# Reading an antibody interface with a DUF5615 protein

The target is a bacterial DUF5615 domain-containing protein: MSPKYLIDVNLPYYFSFWNNPEYIHQLDIERTAKDSDIWSYAQRGAMTIVTKDSDFSNRMLVSLPPPRVIHFRVGNITMKAFHSLVAGIWNEAIELSENYKLVVIFDDKIEAFN

The starting antibody Fv, numbered sequentially along each chain, is: VH: EVQLVQSGAEVKKPGESLKISCKGSGYDFRYYRIGWVRQMPGKGLEWMGDINPDIGNAYYSEKFKVQVTISADKSISTAYLQWSSLKASDTAMYYCARPGGTKNKGLGYWGQGTLVTVSS VL: DIVMTQTPLSLSVTPGQPASISCRSSQSYDPDDGDTMVHWYLQKPGQSPQLLIYEISNRFEGVPDRFSGSGSGTDFTLKISRVEAEDVGVYYCMQDTPESYTFGQGTKVEIK

The predicted pose of the binder on its target:
Amino acid sequence: MSPKYLIDVNLPYYFSFWNNPEYIHQLDIERTAKDSDIWSYAQRGAMTIVTKDSDFSNRMLVSLPPPRVIHFRVGNITMKAFHSLVAGIWNEAIELSENYKLVVIFDDKIEAFN
Amino acid sequence: EVQLVQSGAEVKKPGESLKISCKGSGYDFRYYRIGWVRQMPGKGLEWMGDINPDIGNAYYSEKFKVQVTISADKSISTAYLQWSSLKASDTAMYYCARPGGTKNKGLGYWGQGTLVTVSS
Amino acid sequence: DIVMTQTPLSLSVTPGQPASISCRSSQSYDPDDGDTMVHWYLQKPGQSPQLLIYEISNRFEGVPDRFSGSGSGTDFTLKISRVEAEDVGVYYCMQDTPESYTFGQGTKVEIK
Repeated sequence: MSPKYLIDVNLPYYFSFWNNPEYIHQLDIERTAKDSDIWSYAQRGAMTIVTKDSDFSNRMLVSLPPPRVIHFRVGNITMKAFHSLVAGIWNEAIELSENYKLVVIFDDKIEAFN
Repeated sequence: EVQLVQSGAEVKKPGESLKISCKGSGYDFRYYRIGWVRQMPGKGLEWMGDINPDIGNAYYSEKFKVQVTISADKSISTAYLQWSSLKASDTAMYYCARPGGTKNKGLGYWGQGTLVTVSS
Repeated sequence: DIVMTQTPLSLSVTPGQPASISCRSSQSYDPDDGDTMVHWYLQKPGQSPQLLIYEISNRFEGVPDRFSGSGSGTDFTLKISRVEAEDVGVYYCMQDTPESYTFGQGTKVEIK
């Protein structure tokens, strides 16, 4: 099964919402990959990059899919708080990502951009 | 069925080069990193590094970074561990290993081991 | 950087009796740090290591339910509820991080 989502290194590896074959984590690919290498990997696989890094979202704004980007724009929060956030919005975020090149998740809202 | 099959035992002299192999079967070789683990005689297990066989980039533990080369040839589903100049202290059993599943870094599948003996 | 310290280093067990092996990490396992985990292996005499427990408490496929794992913080435990002859060998804990895998020094389990 080819993965649909690429989880960036600044997001947890061991996490219940991406503990299945649809997800690949950067640590499974290359521990010290450049952002450009991760972008190219996601592009070749027609994947959505899931990240906390604004560099991917900034690039997405001036690019065409693939890849697509889901950007968590939240501060440093506990794993428990992050799990609660994701539990509340993950289905909506992935649905939006199918129709928008960029989805940005804040503490209190979700925004999508083409 | 997932299998990792390693090349046979080697008896070498100090200063010689050596390349041992680990062939994977029963799964898509591209999607799992292959790691190498050393076990010196009578000692425990030491992780040496691993490789993403799809893109061919290797990652080394600090201890082994300059001592060995890890490579792969995905066209024949094979990973390699290589020394340019063996030392007597390289005498050990060497295992290759693969994660047990997606996002499970527990080493679930292991080769049978390759005994490397380096004596002067 | 991480040191995994196992106790005991050697254990003789009467068949059918329980066994318990402890592993202490020099780096605390933080539930809010989703990038590190602890696993357990058995190396039977003359064999390759085999995965027993992954992610602290999950039995790998084919592993009998007499094996269980637990732990938090720096302290992790592997338990065998009833030791059988086929359980002899050296048990290793291992902690993974983004940088490396670190094995404990091993615990040899024998039948007496």

Every structure and every effect on binding described here is a computational prediction, not a measurement.

## The heavy-chain loops

Is heavy-chain Arg33→Lys + Asn52→Phe positive, negative or neutral for affinity? Positive, by prediction. Asn52 touches only target Ile29, whereas Phe52 lies against target Ile24, Asp28, Ile29 and Tyr41, a largely hydrophobic patch suited to a ring. Lys33 hydrogen-bonds to the target's Leu27 backbone and may ease the repulsion Arg33 faces from target Arg31. Either edit could be responsible, and both enter the working design.

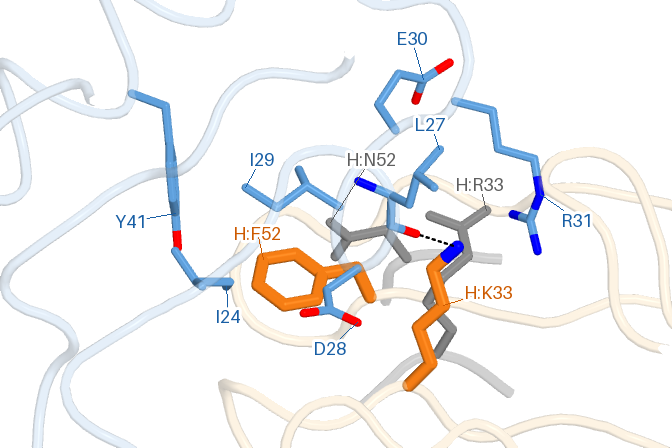
Heavy-chain Arg33→Lys + Asn52→Phe, with old side chains gray, new ones orange and target residues, including Ile24, Asp28, Ile29 and Tyr41, blue. Dashes in these pictures mark polar contacts in a single prediction; only those that persist from model to model count as bonds in the text.

Is the interaction likely to be reinforced by heavy-chain Ile55→His + Thr102→Phe? No, it is predicted to weaken. Ile55 rests against target Tyr41, which the more polar histidine only grazes. Phe102 meets the same target residues as threonine, Asn19 to Pro21, so its bulk may add little. Neither edit is kept.

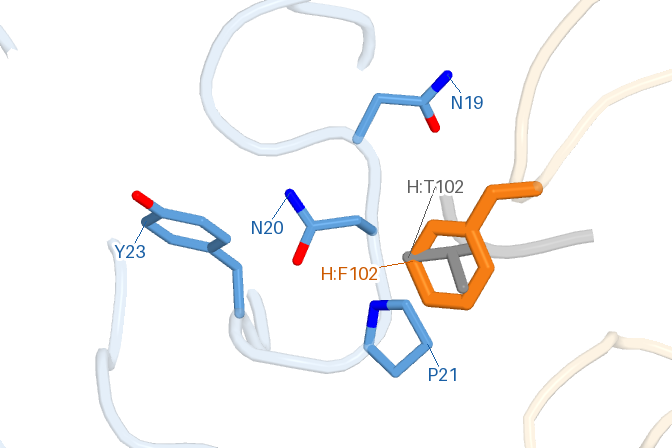
Heavy-chain Thr102→Phe beside target Asn19, Asn20 and Pro21.

## Around target Tyr13 and Tyr14

Does heavy-chain Lys103→Phe + Asn104→Val raise, lower or preserve binding? It lowers predicted binding sharply. Lys103 forms a salt bridge with target Asp28 and a hydrogen bond to the target's Tyr23 backbone, while Asn104 skims target Tyr13 and Tyr14. The variant cannot be placed reliably, so a poor fit of the hydrophobic replacements is only a guess.

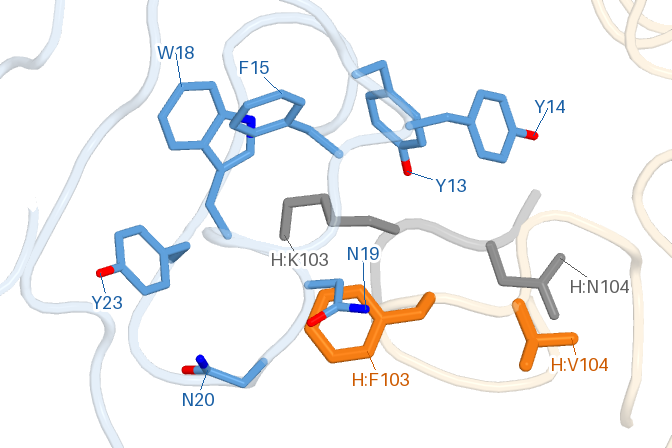
Heavy-chain Lys103→Phe + Asn104→Val, laid onto the earlier pose, near target Tyr13, Tyr14 and Tyr23.

Is light-chain Asp32→Ser + Pro98→Gly tolerated without loss of affinity? No, much of the computed affinity is lost. Position 32 only brushes target Met79 with either side chain, but Gly98 gives up proline's snug contact with target Leu27. Removing the rigid ring may also loosen the loop, though the two edits cannot be separated.

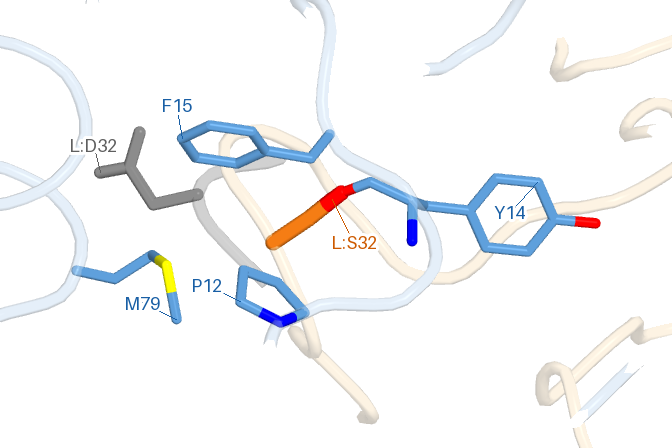
Light-chain Asp32→Ser near target Pro12 and Met79, with the old binder laid onto the new pose.

Is heavy-chain Lys103→Glu + Asn104→Tyr expected to increase affinity? No; a large decrease is expected. Glutamate would put a negative charge where lysine pairs with target Asp28, and tyrosine would add bulk beside target Tyr13 and Tyr14. Both are plausible costs, but no dependable structure emerges to confirm them.

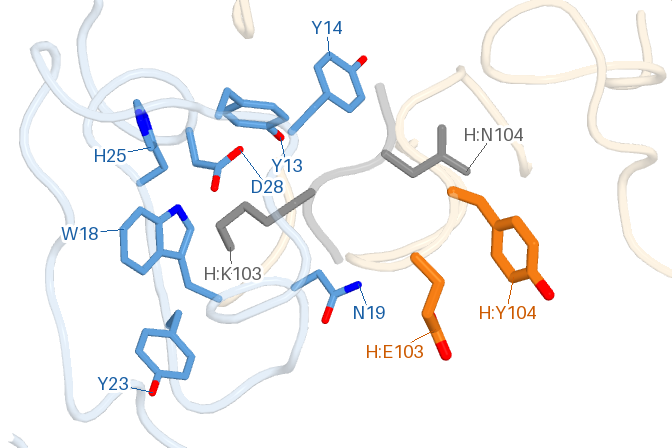
Heavy-chain Lys103→Glu + Asn104→Tyr, laid onto the earlier pose, near target Tyr13, Tyr14 and Asp28.

If your budget covers only variants that improve binding, does heavy-chain Lys103→Gly + Asn104→Gly qualify? It does; predicted binding goes up. Lysine's salt bridge and packing disappear, and the glycines scarcely reach target Tyr13 and Tyr14. Elsewhere, however, light-chain His39 gains a hydrogen bond and packing with target Tyr14, and heavy-chain Tyr31 reaches target Ile24. A smaller, more flexible loop may let its neighbours settle closer. Both glycines join the working design.

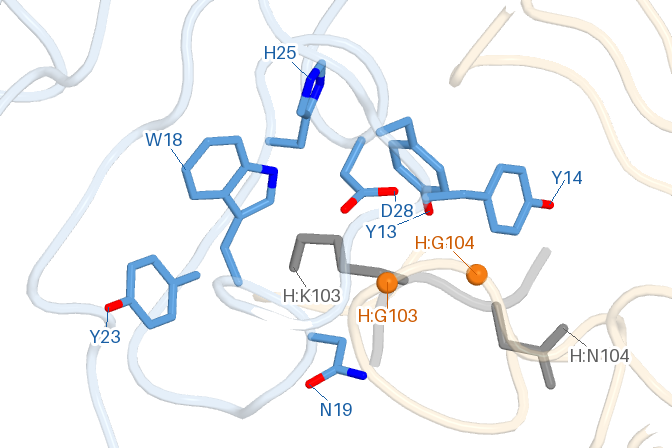
Heavy-chain Lys103→Gly + Asn104→Gly near target Tyr13, Tyr14 and Asp28.

How would you rate heavy-chain Tyr59→Lys + Gly104→Val for affinity? Strongly negative, by prediction. Tyr59 lies against target Arg31, where lysine would bring a like charge, and branched valine may crowd or stiffen the glycine loop. These remain inferences, since the variant's placement is uncertain.

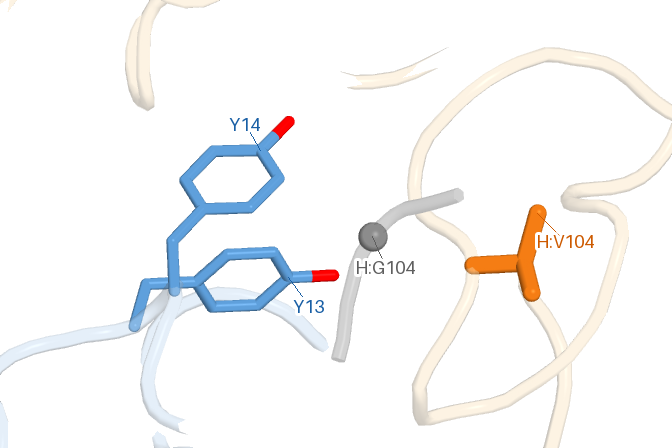
Heavy-chain Gly104→Val, laid onto the earlier pose, beside target Tyr13 and Tyr14.

Is heavy-chain Tyr31→Phe + light-chain Asp96→Ile likely to reinforce the interaction? No, the modelled interaction is badly undermined. Tyr31 hydrogen-bonds to target Ser2 and Asp96 to target Tyr14, and neither replacement side chain can do so. No clear binding arrangement is found, leaving open which loss matters more.

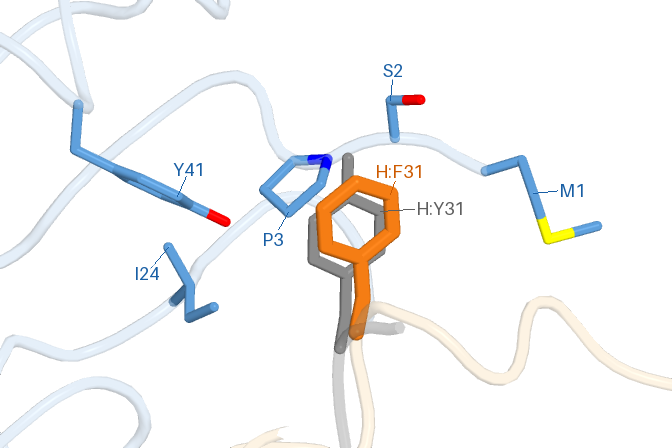
Heavy-chain Tyr31→Phe near target Ser2, Pro3 and Ile24.

## CDR-H2 and the target stretch from Leu27 to Arg31

Does heavy-chain Asp50→Arg + Tyr59→Asn raise, lower or preserve binding? It is predicted to raise it. Asp50's salt bridge and Tyr59's packing, both with target Arg31, are given up. In exchange, Arg50 hydrogen-bonds to the backbone of target Leu27, Asp28 and Ile29, and Asn59 to target Glu30. Arginine's hydrogen-bond donors plausibly suit the carbonyls exposed at the end of this short helix. Heavy-chain Lys33 also switches to a salt bridge with target Asp28. The working design takes both edits.

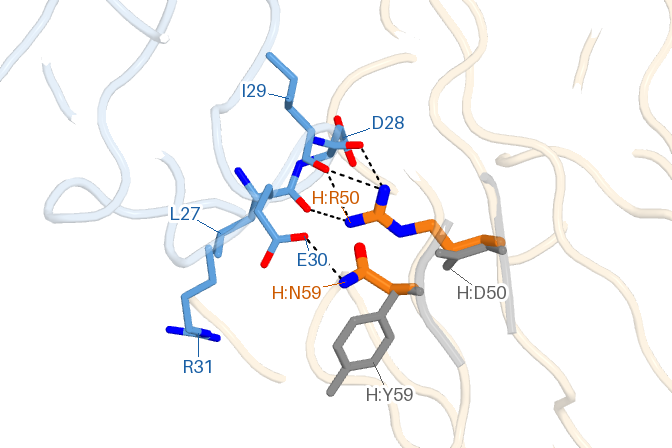
Heavy-chain Asp50→Arg + Tyr59→Asn along target Leu27 to Arg31.

Can heavy-chain Phe52→Thr + light-chain Asp32→Ser be made without costing affinity? No, computed affinity falls steeply. Threonine is probably too small to cover target Ile24, Asp28 and Ile29 as the ring does. Asp32 by now touches target Thr78 and bonds to the target's Met79 backbone, which serine may not reach. The variant's own contacts cannot be read with confidence.

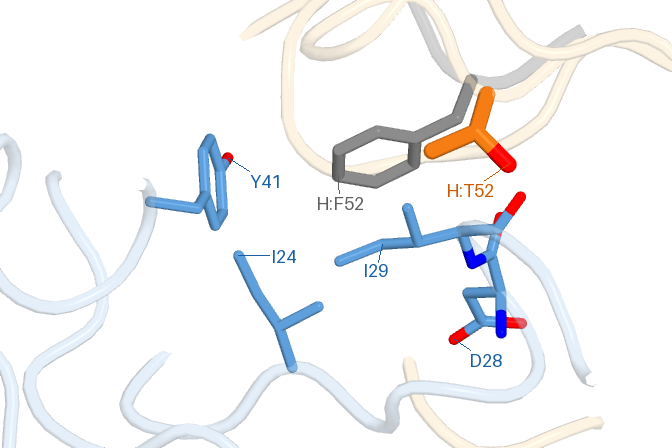
Heavy-chain Phe52→Thr, laid onto the earlier pose, near target Ile24, Asp28 and Ile29.

Should heavy-chain Phe52→Asn + light-chain Asp35→Asn increase affinity? No; a large drop is expected. The ring at position 52 again gives way to a small polar group, while Asp35, which bonds to the target's Tyr13 backbone, loses its charge. The complex is too uncertain to inspect, but the result fits a need for hydrophobic cover over target Ile24 and Ile29.

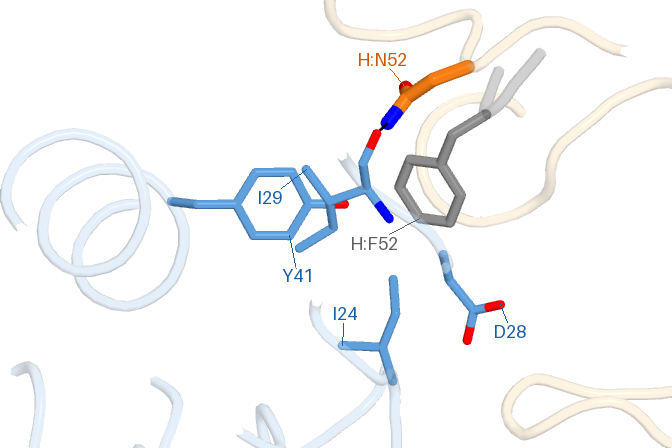
Heavy-chain Phe52→Asn near target Ile24, Ile29 and Tyr41.

Does heavy-chain Arg50→Asp + light-chain Asp32→Gly earn a place in a budget reserved for improvements? It doesn't; predicted binding goes far down. Arginine's backbone hydrogen bonds vanish, and Asp50 finds no lasting partner, not even its former one, target Arg31. Gly32 loses the bond to target Met79. Restoring an old residue need not restore its contacts once its surroundings have changed.

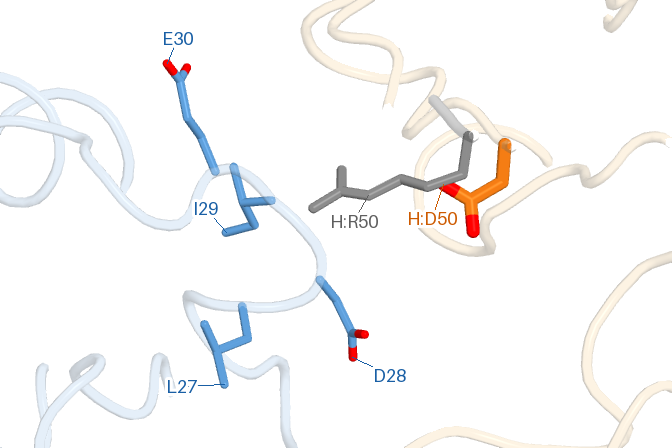
Heavy-chain Arg50→Asp beside target Leu27 to Glu30.

## Charged and aromatic positions on both chains

Is light-chain Glu55→Arg + Glu99→Tyr positive, negative or neutral for affinity? The prediction is strongly negative. Glu55 sits against target Tyr14, whereas Arg55 merely grazes target Asn19. Tyr99 still touches target Arg31 but cannot reproduce glutamate's salt bridge with it. Either loss could account for the decline.

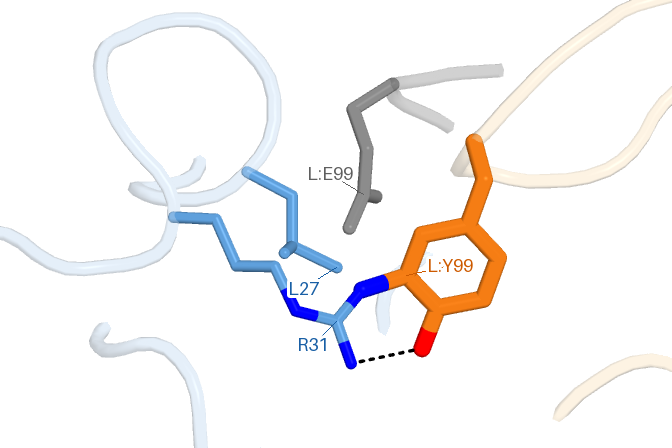
Light-chain Glu99→Tyr near target Leu27 and Arg31.

Would heavy-chain Asp28→Arg + Lys33→Gln reinforce the interaction? No, it is predicted to weaken greatly. Heavy-chain Asp28 has only a glancing contact with target Met1, so suspicion falls on neutral Gln33, which cannot form a salt bridge with the target's own Asp28. Without a trustworthy structure, that reading stays tentative.

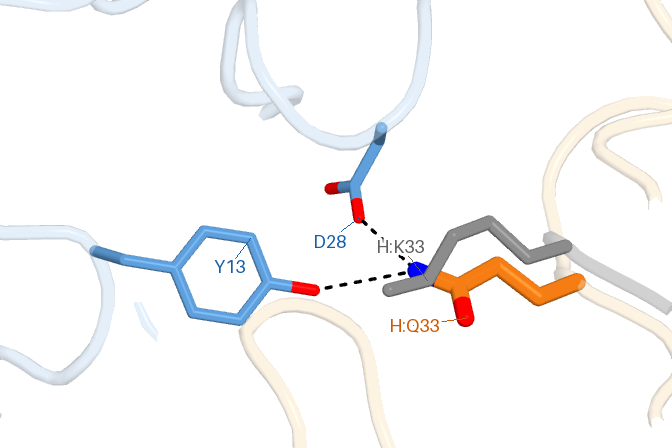
Heavy-chain Lys33→Gln near target Tyr13 and Asp28.

Does binding rise, fall or hold with heavy-chain Tyr31→Leu + light-chain Asp32→Tyr? Modelled binding falls a long way. Tyr31 spans target Ser2, Pro3 and Ile24, of which leucine retains only Pro3. Tyr32 leans on target Met79 but lacks aspartate's hydrogen bond to its backbone. Both replacements stay in contact, yet each seems a poorer match.

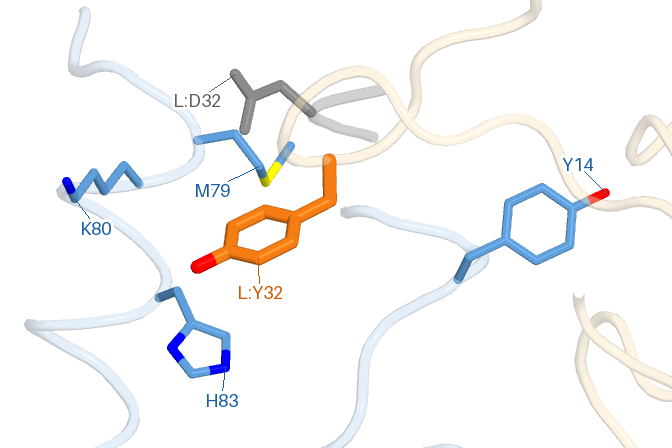
Light-chain Asp32→Tyr near target Met79, Lys80 and His83, with the old binder laid onto the new pose.

Is heavy-chain Arg50→Ser + Asp54→Glu tolerated without loss of affinity? No, the predicted loss is large. Serine makes no stable contact, presumably being too short to reach the target backbone that arginine holds. Glu54 stays against target Tyr41 but loses aspartate's hydrogen bond, so keeping a charge does not guarantee keeping the geometry. The working design is unchanged.

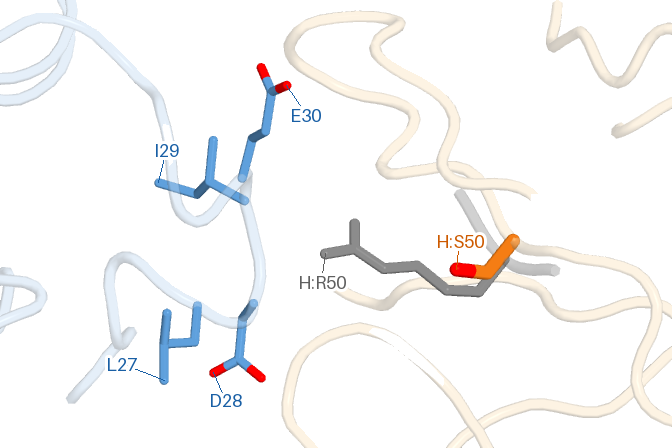
Heavy-chain Arg50→Ser beside target Leu27 to Glu30.

## The whole interface

The best design carries heavy-chain Arg33→Lys + Asp50→Arg + Asn52→Phe + Tyr59→Asn + Lys103→Gly + Asn104→Gly and is predicted to bind far better than the start.

Its sequence is: VH: EVQLVQSGAEVKKPGESLKISCKGSGYDFRYYKIGWVRQMPGKGLEWMGRIFPDIGNANYSEKFKVQVTISADKSISTAYLQWSSLKASDTAMYYCARPGGTGGKGLGYWGQGTLVTVSS VL: DIVMTQTPLSLSVTPGQPASISCRSSQSYDPDDGDTMVHWYLQKPGQSPQLLIYEISNRFEGVPDRFSGSGSGTDFTLKISRVEAEDVGVYYCMQDTPESYTFGQGTKVEIK

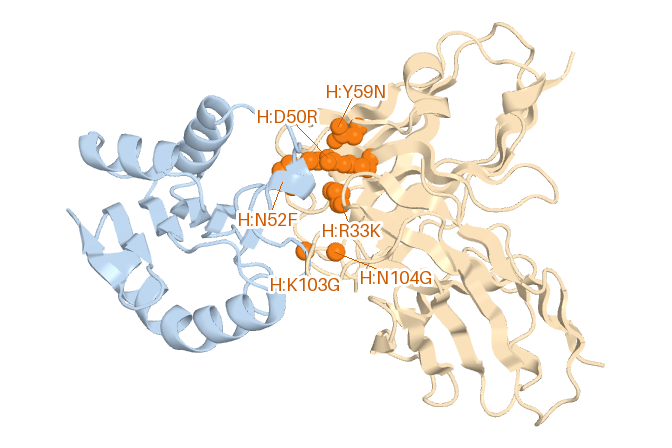
The final complex, with the target pale blue, the binder pale orange and side chains that differ from the start as orange spheres.

Because every variant pairs two edits, preferences at single positions are inferred. In the heavy chain, the predictions favor a long hydrogen-bond donor, Arg50, against the backbone of target Leu27 to Ile29, flanked by positive Lys33 for target Asp28 and polar Asn59 for target Glu30. They favor aromatic rings at positions 31 and 52 around target Ile24, short acidic Asp54 and hydrophobic Ile55 against target Tyr41, and glycines at 103 and 104.

In the light chain, they favor keeping the acidic residues: Asp32 by target Met79, Asp35, Glu55 and Asp96 around target Tyr13 and Tyr14, and Glu99 opposite target Arg31. Rigid Pro98 supplies packing against target Leu27.

The changes to avoid, on these predictions, are short side chains at heavy-chain 50 and 52, bulky ones at heavy-chain 103 and 104, and replacements for those light-chain acids.